# A minibinder interface with a *Ruthenibacterium* nuclease domain

The target is the Phage-Barnase-EndoU-ColicinE5/D-RelE like nuclease 3 domain-containing protein of *Ruthenibacterium lactatiformans*, possibly a single domain of it.

Target sequence: MNSPKTQTSKSNTEDIEVDVENTAVNDNPNTHTPEEMQRIEEYKQAVDPELVVYYDAVKNGEQNLPPYPVAQVSRRMADTIKTLTGMDVSDNTIVLDKNGVEHINRRHEKQGKADKSMANSEDVGRIKYVLEHFDGATLEPTFAKGYSRKNGKPAPKVVFYKKINGTYYVVEAASDANTKKNYIVSAYINKK

Starting minibinder: MKKDIEVPFMPDPEGKPLVTGELTPDMLSSERIELILEALVKQYEIMKANGDDPEQVEYLKEFIEDQRENLEEVKKEEEEEEEKEEEEQ

This is the structural model for those sequences.
Amino acid sequence: MNSPKTQTSKSNTEDIEVDVENTAVNDNPNTHTPEEMQRIEEYKQAVDPELVVYYDAVKNGEQNLPPYPVAQVSRRMADTIKTLTGMDVSDNTIVLDKNGVEHINRRHEKQGKADKSMANSEDVGRIKYVLEHFDGATLEPTFAKGYSRKNGKPAPKVVFYKKINGTYYVVEAASDANTKKNYIVSAYINKK
Amino acid sequence: MKKDIEVPFMPDPEGKPLVTGELTPDMLSSERIELILEALVKQYEIMKANGDDPEQVEYLKEFIEDQRENLEEVKKEEEEEEEKEEEEQ
């Protein structure tokens, strides 16, 4: 498609620059409410700097880094996962490992899709905010082959999302295995 | 004020959406599982018809079987809770 997006991969960067997010969770012609302004500001400032350091380190080829503990599974998230999958994950830690970083980074470089949404490491640094404040969740149709449930079968993928200016998605391989870890397998923003 | 958990129908982030109905907190657990199962079975039939990755089709089939077993256990628990409440009157 000779759309402006494919002719200049920078055009999605303009959507990300509009993602200066301090202004545009919902550009209602009447202006933002105080509550909307507060959410925009919370999102804008919700960067976990240690996660950014971890992401950049893995992206730059550092090896043998352990999985980064992004957040604990909250009661709300555990209830959501129990509803969707039947699994009890209430004691789990949500982690990002090398595989997750590489997946997110590769999607940033793909052509012909609006998957360049994770263009800078600060976007990745907001994963914790999304997981702590998600608006909803669902299941992906495919399973995470590299991660197993307690019964030895592949882990389902649960998608948590937050609506801001567009929607931020975080995908977890959810598992009741004894490791007590849910692995982040992808994250991305859809501006539409 | 506590907010109930919502599991709305979701656009396809990297695949096709599985859940087509809205789960609400006033539903029985068995009713929620039935809605999820309905969505999973539809997705399984679509993936079979499309000739999608046979490993993923099998994983989904096994997951559906696991959720059917979970549904039966939850129904038994709900029936036992109802009987217990009647005895306590």
């Amino acid at each position: 498609m000779n759309s402006p997006k494919t002719q200049t991969s920078k055009s999605n960067t303009e959507d990300i620059e509009v993602d200066v997010e301090n202004t545009a969770v919902n550009d209602n012609p009447n202006t933002h409410t105080p509550e909307e302004m507060q959410r925009i500001e919370e999102y804008k400032q919700a960067v976990d700097p240690e996660l950014v350091v971890y992401y950049d380190a893995v992206k730059n080829g550092e090896q043998n880094l352990p999985p980064y503990p992004v957040a604990q599974v909250s009661r709300r998230m555990a209830d959501t996962i129990k509803t969707l999958t039947g699994m009890d994950v209430s004691d789990n830690t949500i982690v990002l490992d090398k595989n997750g970083v590489e997946h997110i980074n590769r999607r940033h470089e793909k052509q012909g899709k609006a998957d360049k949404s994770m263009a800078n490491s600060e976007d990745v640094g907001r994963i914790k905010y999304v997981l702590e404040h998600f608006d909803g969740a669902t299941l992906e149709p495919t399973f995470a082959k590299g991660y197993s449930r307690k019964n030895g079968k592949p882990a389902p993928k649960v998608v948590f999302y937050k609506k801001i200016n567009g929607t931020y998605y975080v995908v977890e391989a959810a598992s009741d295995a004894n490791t007590k870890k849910n692995y982040i397998v992808s994250a991305y923003i859809n501006k539409k | 004020m506590k907010k109930d958990i919502e599991v709305p129908f979701m656009p396809d982030p990297e695949g096709k959406p599985l859940v087509t109905g809205e789960l609400t907190p006033d539903m029985l657990s068995s009713e929620r599982i039935e809605l999820i199962l309905e969505a999973l079975v539809k997705q399984y039939e679509i993936m079979k018809a499309n000739g999608d990755d046979p490993e993923q089709v099998e994983y989904l089939k096994e997951f559906i079987e696991d959720q059917r077993e979970n549904l039966e256990e939850v129904k038994k628990e709900e029936e036992e809770e109802e009987e217990k409440e009647e005895e306590e009157q």

All structures and binding outcomes described here are predicted by computation, and none is measured.

## The helical face

In the presence of K16→R + I36→L + F63→D, predicted binding falls far below that of the starting design, which serves as the reference until a candidate surpasses it. In the reference, loop residue K16 grazes target P141, I36 on helix 1 rests against target T83 and L84, and F63 on helix 2 lies across target T85, L139, F143 and P156. The candidate cannot be placed reliably on the target. A carboxylate in the largely nonpolar site of F63 is a plausible cause, although the swaps are not tested separately.

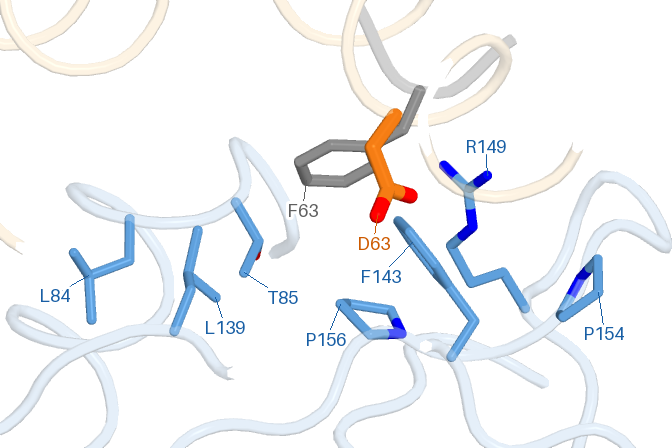
F63→D near target L139, F143 and P156, with the candidate laid onto the earlier pose; the old side chain is gray, the new one orange and the target's residues blue. These views use one predicted model apiece and draw its polar contacts as dashes; some don't hold up in repeat predictions, and the text doesn't count them.

The I36→F + F63→L + D66→Q candidate is predicted to bind less tightly than the reference. The binder resettles, with F36 meeting target L139 instead of T83 and L84, while L63 only brushes target L139, E140 and P141. Neutral Q66, on helix 2, gives up the salt bridges to target R149 and K153. New contacts elsewhere, including one between binder D53 and target K145, apparently do not compensate.

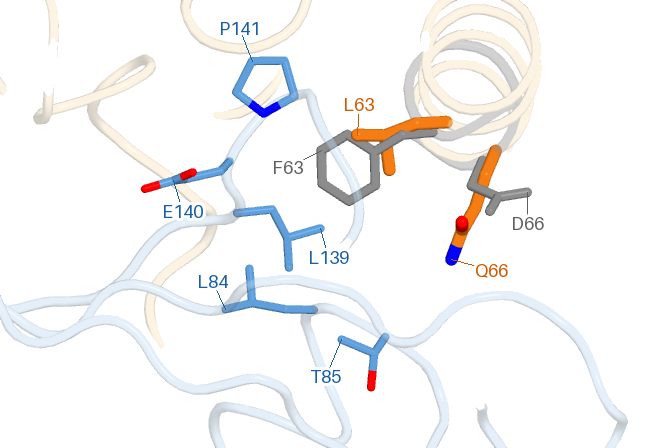
F63→L + D66→Q near target T85, L139 and P141, with the old binder laid onto the new pose.

## The N-terminal loop and adjoining helix contacts

With E14→M in place, the modelled binder underperforms the reference. Loop residue E14 hydrogen-bonds to target H103 and S186 and forms a salt bridge with R107, whereas methionine only skims R107. These polar interactions seem worth more than relief from the like charge of nearby target E140.

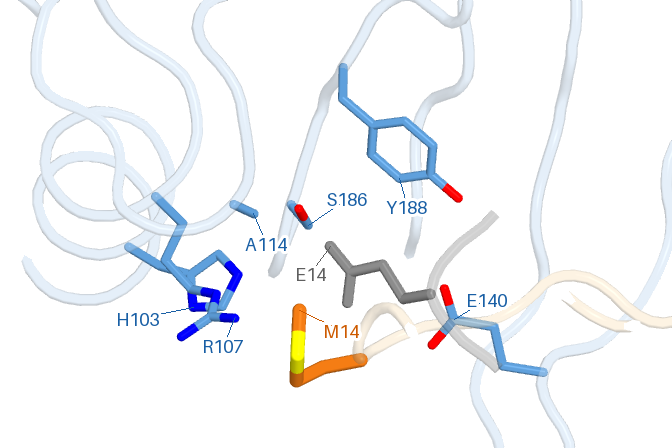
E14→M among target H103, R107, E140 and S186.

In the presence of Q67→K, computed binding is diminished. Q67 on helix 2 sits against target T85, but lysine makes only glancing contact with target T83 through G86. The binder moves and its T20 gains contacts with target L84 and A137, yet the longer, charged side chain seems a poorer fit.

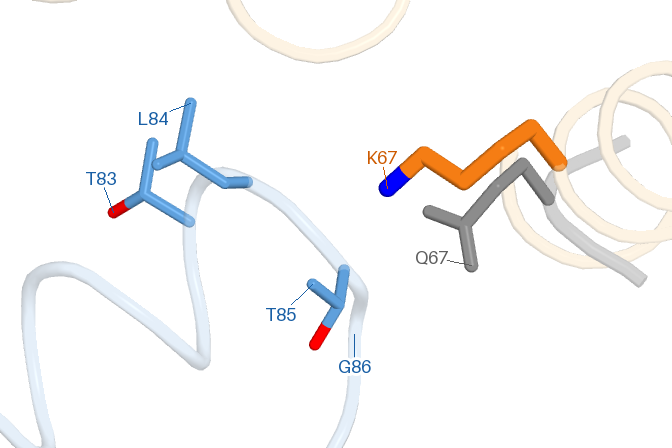
Q67→K beside target T83, L84, T85 and G86.

The G15→F candidate is expected to bind less tightly than the reference. Glycine at this loop position has no lasting target contact, while phenylalanine leans on target E140 in a different binding arrangement. The loop may need the backbone freedom of glycine, and an acidic residue offers a nonpolar ring little in return.

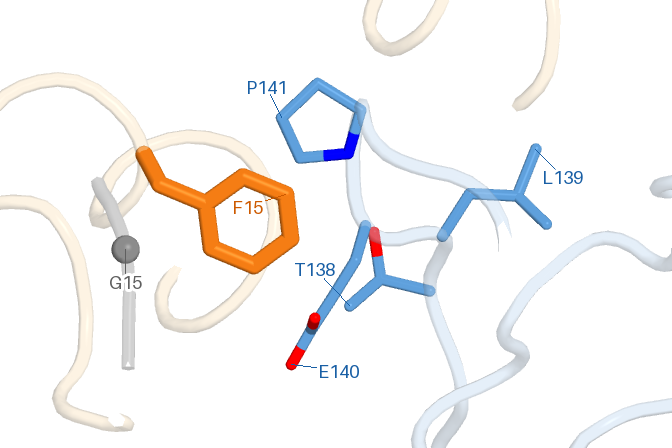
G15→F near target E140 and P141, with the old binder laid onto the new pose.

With P11→W + L40→Y + L60→R in place, the binder is predicted to fall far short of the reference. Locally, the larger side chains find partners. Loop residue W11 covers target T138 and V159, where proline only grazed Y169, and Y40 on helix 1 meets target L139 more fully than leucine did. On helix 2, R60 trades the leucine's contact with target F143 for contact with P141 and a hydrogen bond to its backbone. However, binder L18 and R32 lose their hold on target L139 and T83, respectively, suggesting that the combined bulk displaces the binder.

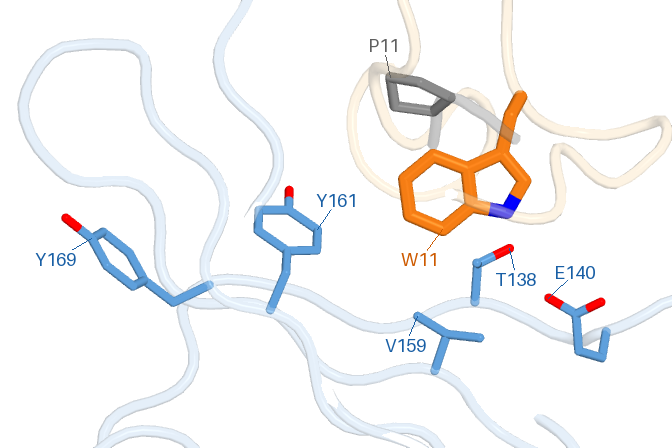
P11→W near target T138, V159 and Y169.

## Around target T83 to G86

In the presence of R32→K, predicted binding is enhanced, and this candidate becomes the reference. Both side chains extend from helix 1 to touch target T83, and both are positively charged. The binder's position adjusts, but the contacts do not explain the gain.

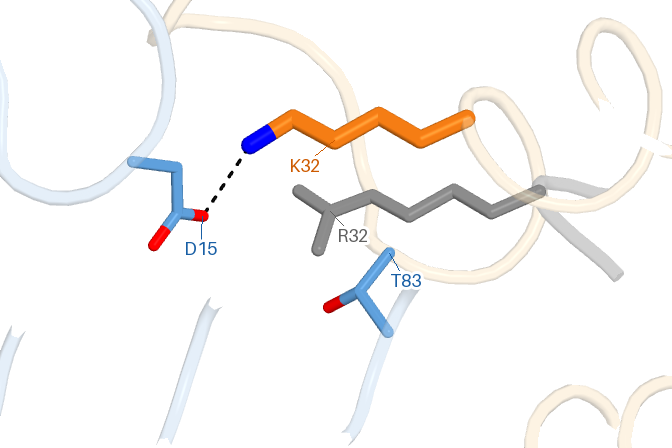
R32→K with target D15 and T83.

The Q67→N candidate is predicted to bind far less tightly than the reference. In the K32 background, Q67 hydrogen-bonds to the backbone of target L84 as well as resting against T85. Asparagine keeps the amide but is one methylene shorter, and no dependable placement of the binder emerges. Taken with the lysine result, this suggests that both the reach and the neutral amide of glutamine matter.

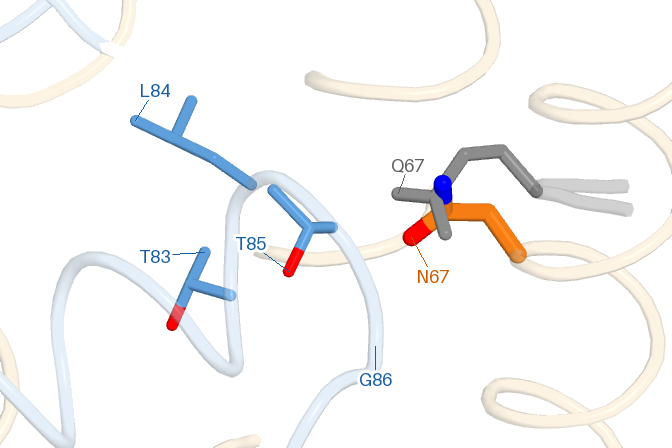
Q67→N beside target L84, T85 and G86.

## Along target T138 to K145

With L23→H in place, the modelled binder underperforms the reference. Loop residue L23 has no persistent target contact, and histidine merely brushes target D135. As the binder moves, its L18 loses backbone hydrogen bonds to target T138 and L139, along with nonpolar contact with L139. L23 may therefore help position the loop, a role that binder Y59's new contact with target P156 does not replace.

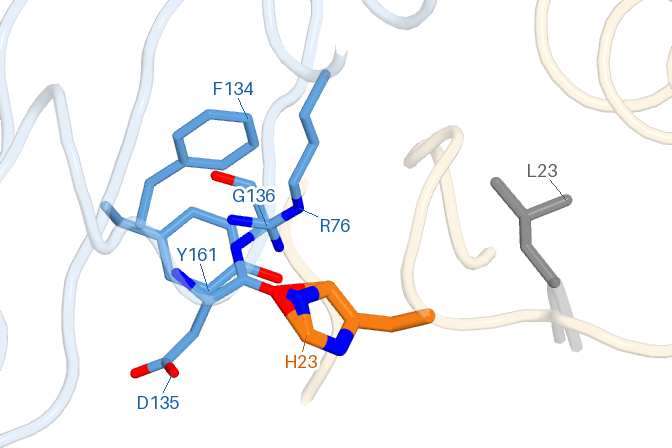
L23→H near target F134, D135 and G136, with the old binder laid onto the new pose.

In the presence of E22→H, computed binding is diminished. Neither side chain at this loop position engages the target consistently, and although the binder is somewhat displaced, the contacts leave the loss unexplained.

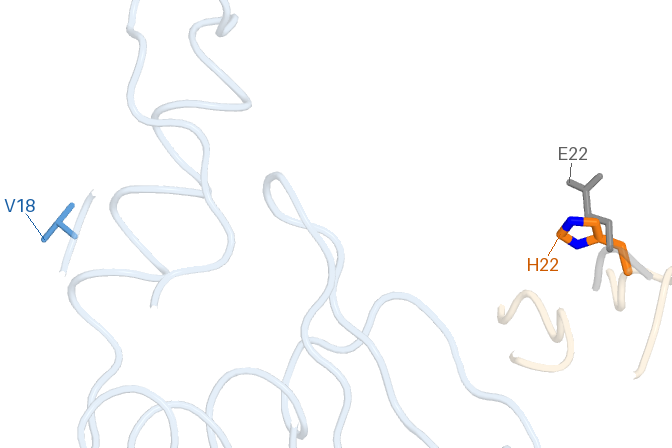
E22→H with target V18.

The Q43→Y candidate is expected to bind less tightly than the reference. Tyrosine on helix 1 meets target P141 as glutamine does, and binder L60 joins it there. Aromatic rings often pair well with proline, but here the backbone hydrogen bond between binder L18 and target L139 breaks, so the ring may be accommodated at the loop's expense.

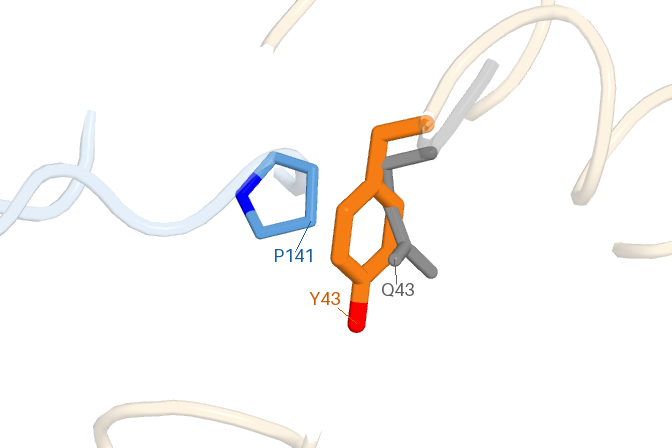
Q43→Y beside target P141.

With T20→V + K32→R + Q56→D in place, the binder is predicted to roughly match the reference, which is retained. Loop position 20 still grazes target T138, and position 32 still touches target T83. On helix 2, Q56 contacts target T142 and F143 and hydrogen-bonds to the F143 backbone, whereas D56 keeps T142 and forms a salt bridge with K145. That bridge could offset the lost contacts and the return to arginine, but the effects cannot be separated.

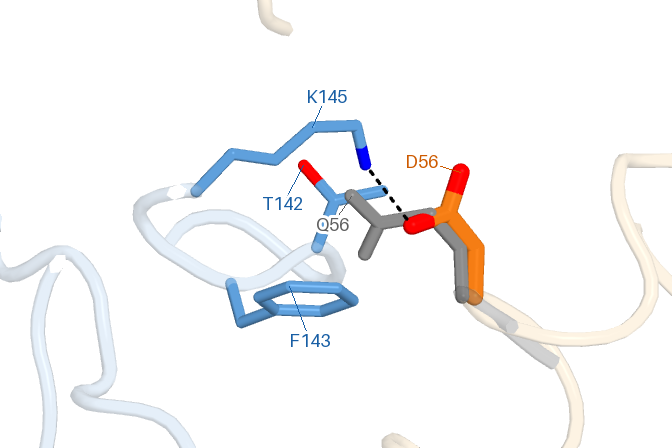
Q56→D near target T142, F143 and K145.

## Helix 2 and the N-terminal loop

In the presence of D12→M + D66→E + N70→F, predicted binding is enhanced, and all three swaps pass into the reference. Loop residue D12 lightly touches target H103 and R107, while M12 has no regular partner. D66 pairs only with target K153 in this background, but the longer E66 reaches R149 too. Farther along helix 2, F70 lies against target K82, T83 and G86, where asparagine only skims K82 and G86. Fuller charge pairing and broader surface coverage are both plausible contributors, though neither is isolated.

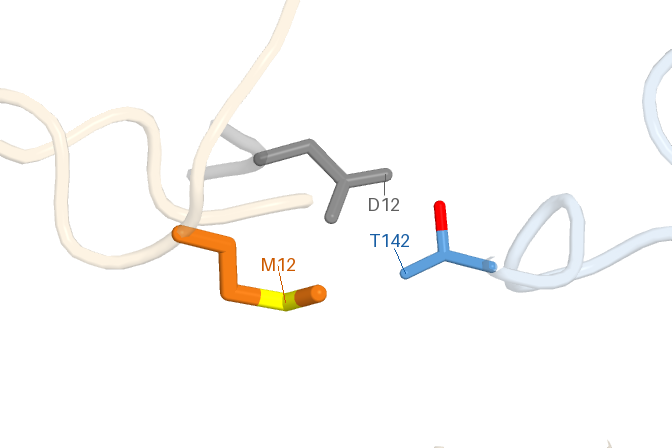
D12→M with target T142, the old binder laid onto the new pose.

The P17→I + V57→I + E66→D candidate is predicted to bind less tightly than the reference. Loop residue P17 rests against target Y169, whereas I17 instead makes a backbone hydrogen bond to target T138. Position 57 on helix 2 stays out of contact, and D66 keeps target K153 but loses R149. Binder K16 gains a salt bridge to target E140, but binder L18 and K32 slip from target L139 and T83, respectively.

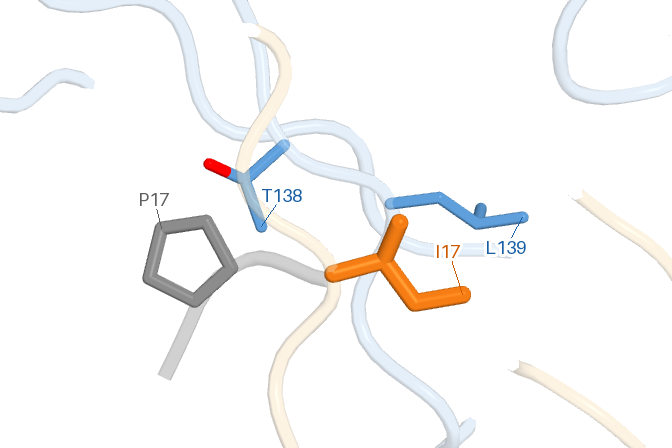
P17→I near target T138 and L139, with the old binder laid onto the new pose.

With K16→N + P17→I + E66→D in place, the modelled binder underperforms the reference. N16 settles against target P141, which lysine only grazes, and I17 leaves target Y169 for T138 and V159. Binder M12 gains target Y169, Y188 and N190, but the bridge to target R149 and the contact with T83 again disappear. Because this candidate shares two swaps with the previous one, the loss could reflect a less rigid loop, a shorter acid at position 66, or both.

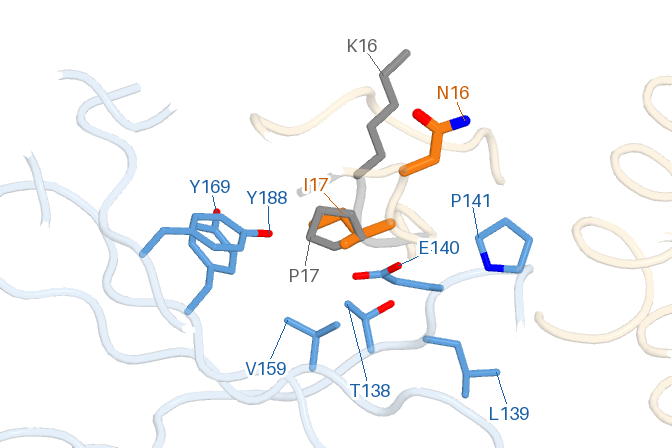
P17→I + K16→N near target T138, P141, V159 and Y169.

## The resulting interface

The best design carries D12→M + R32→K + D66→E + N70→F. It is predicted to bind better than the starting design, and its interface is modelled with confidence.

Final minibinder: MKKDIEVPFMPMPEGKPLVTGELTPDMLSSEKIELILEALVKQYEIMKANGDDPEQVEYLKEFIEEQREFLEEVKKEEEEEEEKEEEEQ

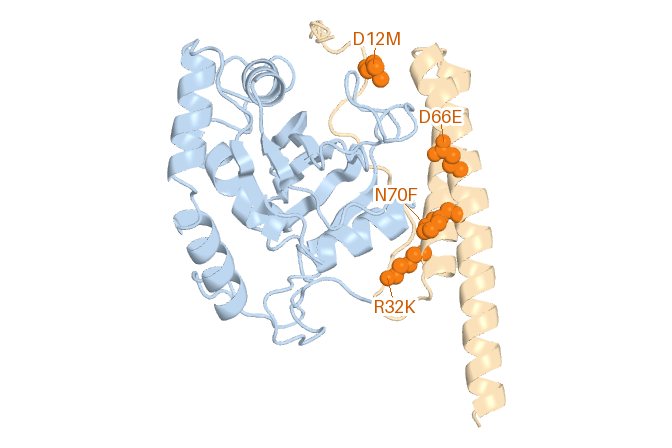
The whole final complex, with the target pale blue, the binder pale orange and the side chains that differ from the start as orange spheres.

The predictions favor a binder that covers the target's nonpolar surface with F63 against T85, L139 and P156, Y59 against F143 and P154, and I36 against T83 and L84. In the loop, they favor keeping L18 hydrogen-bonded through its backbone to target T138 and L139, with glycine at 15, leucine at 23 and probably proline at 17. Acidic side chains suit the target's basic residues, with E14 facing R107 and E66 spanning R149 and K153. Near target K82 to G86, the preferred set is lysine at 32, glutamine at 67 and phenylalanine at 70, although E66 and F70 are favored as part of a group of swaps.

The predictions disfavor replacing E14 with a nonpolar residue, changing Q67 to lysine or asparagine, and combinations that remove the ring at 63. They also caution against added bulk at 15 and 43, or at 11, 40 and 60 together, since new contacts that pull the loop away from target L139 repeatedly accompany weaker predicted binding.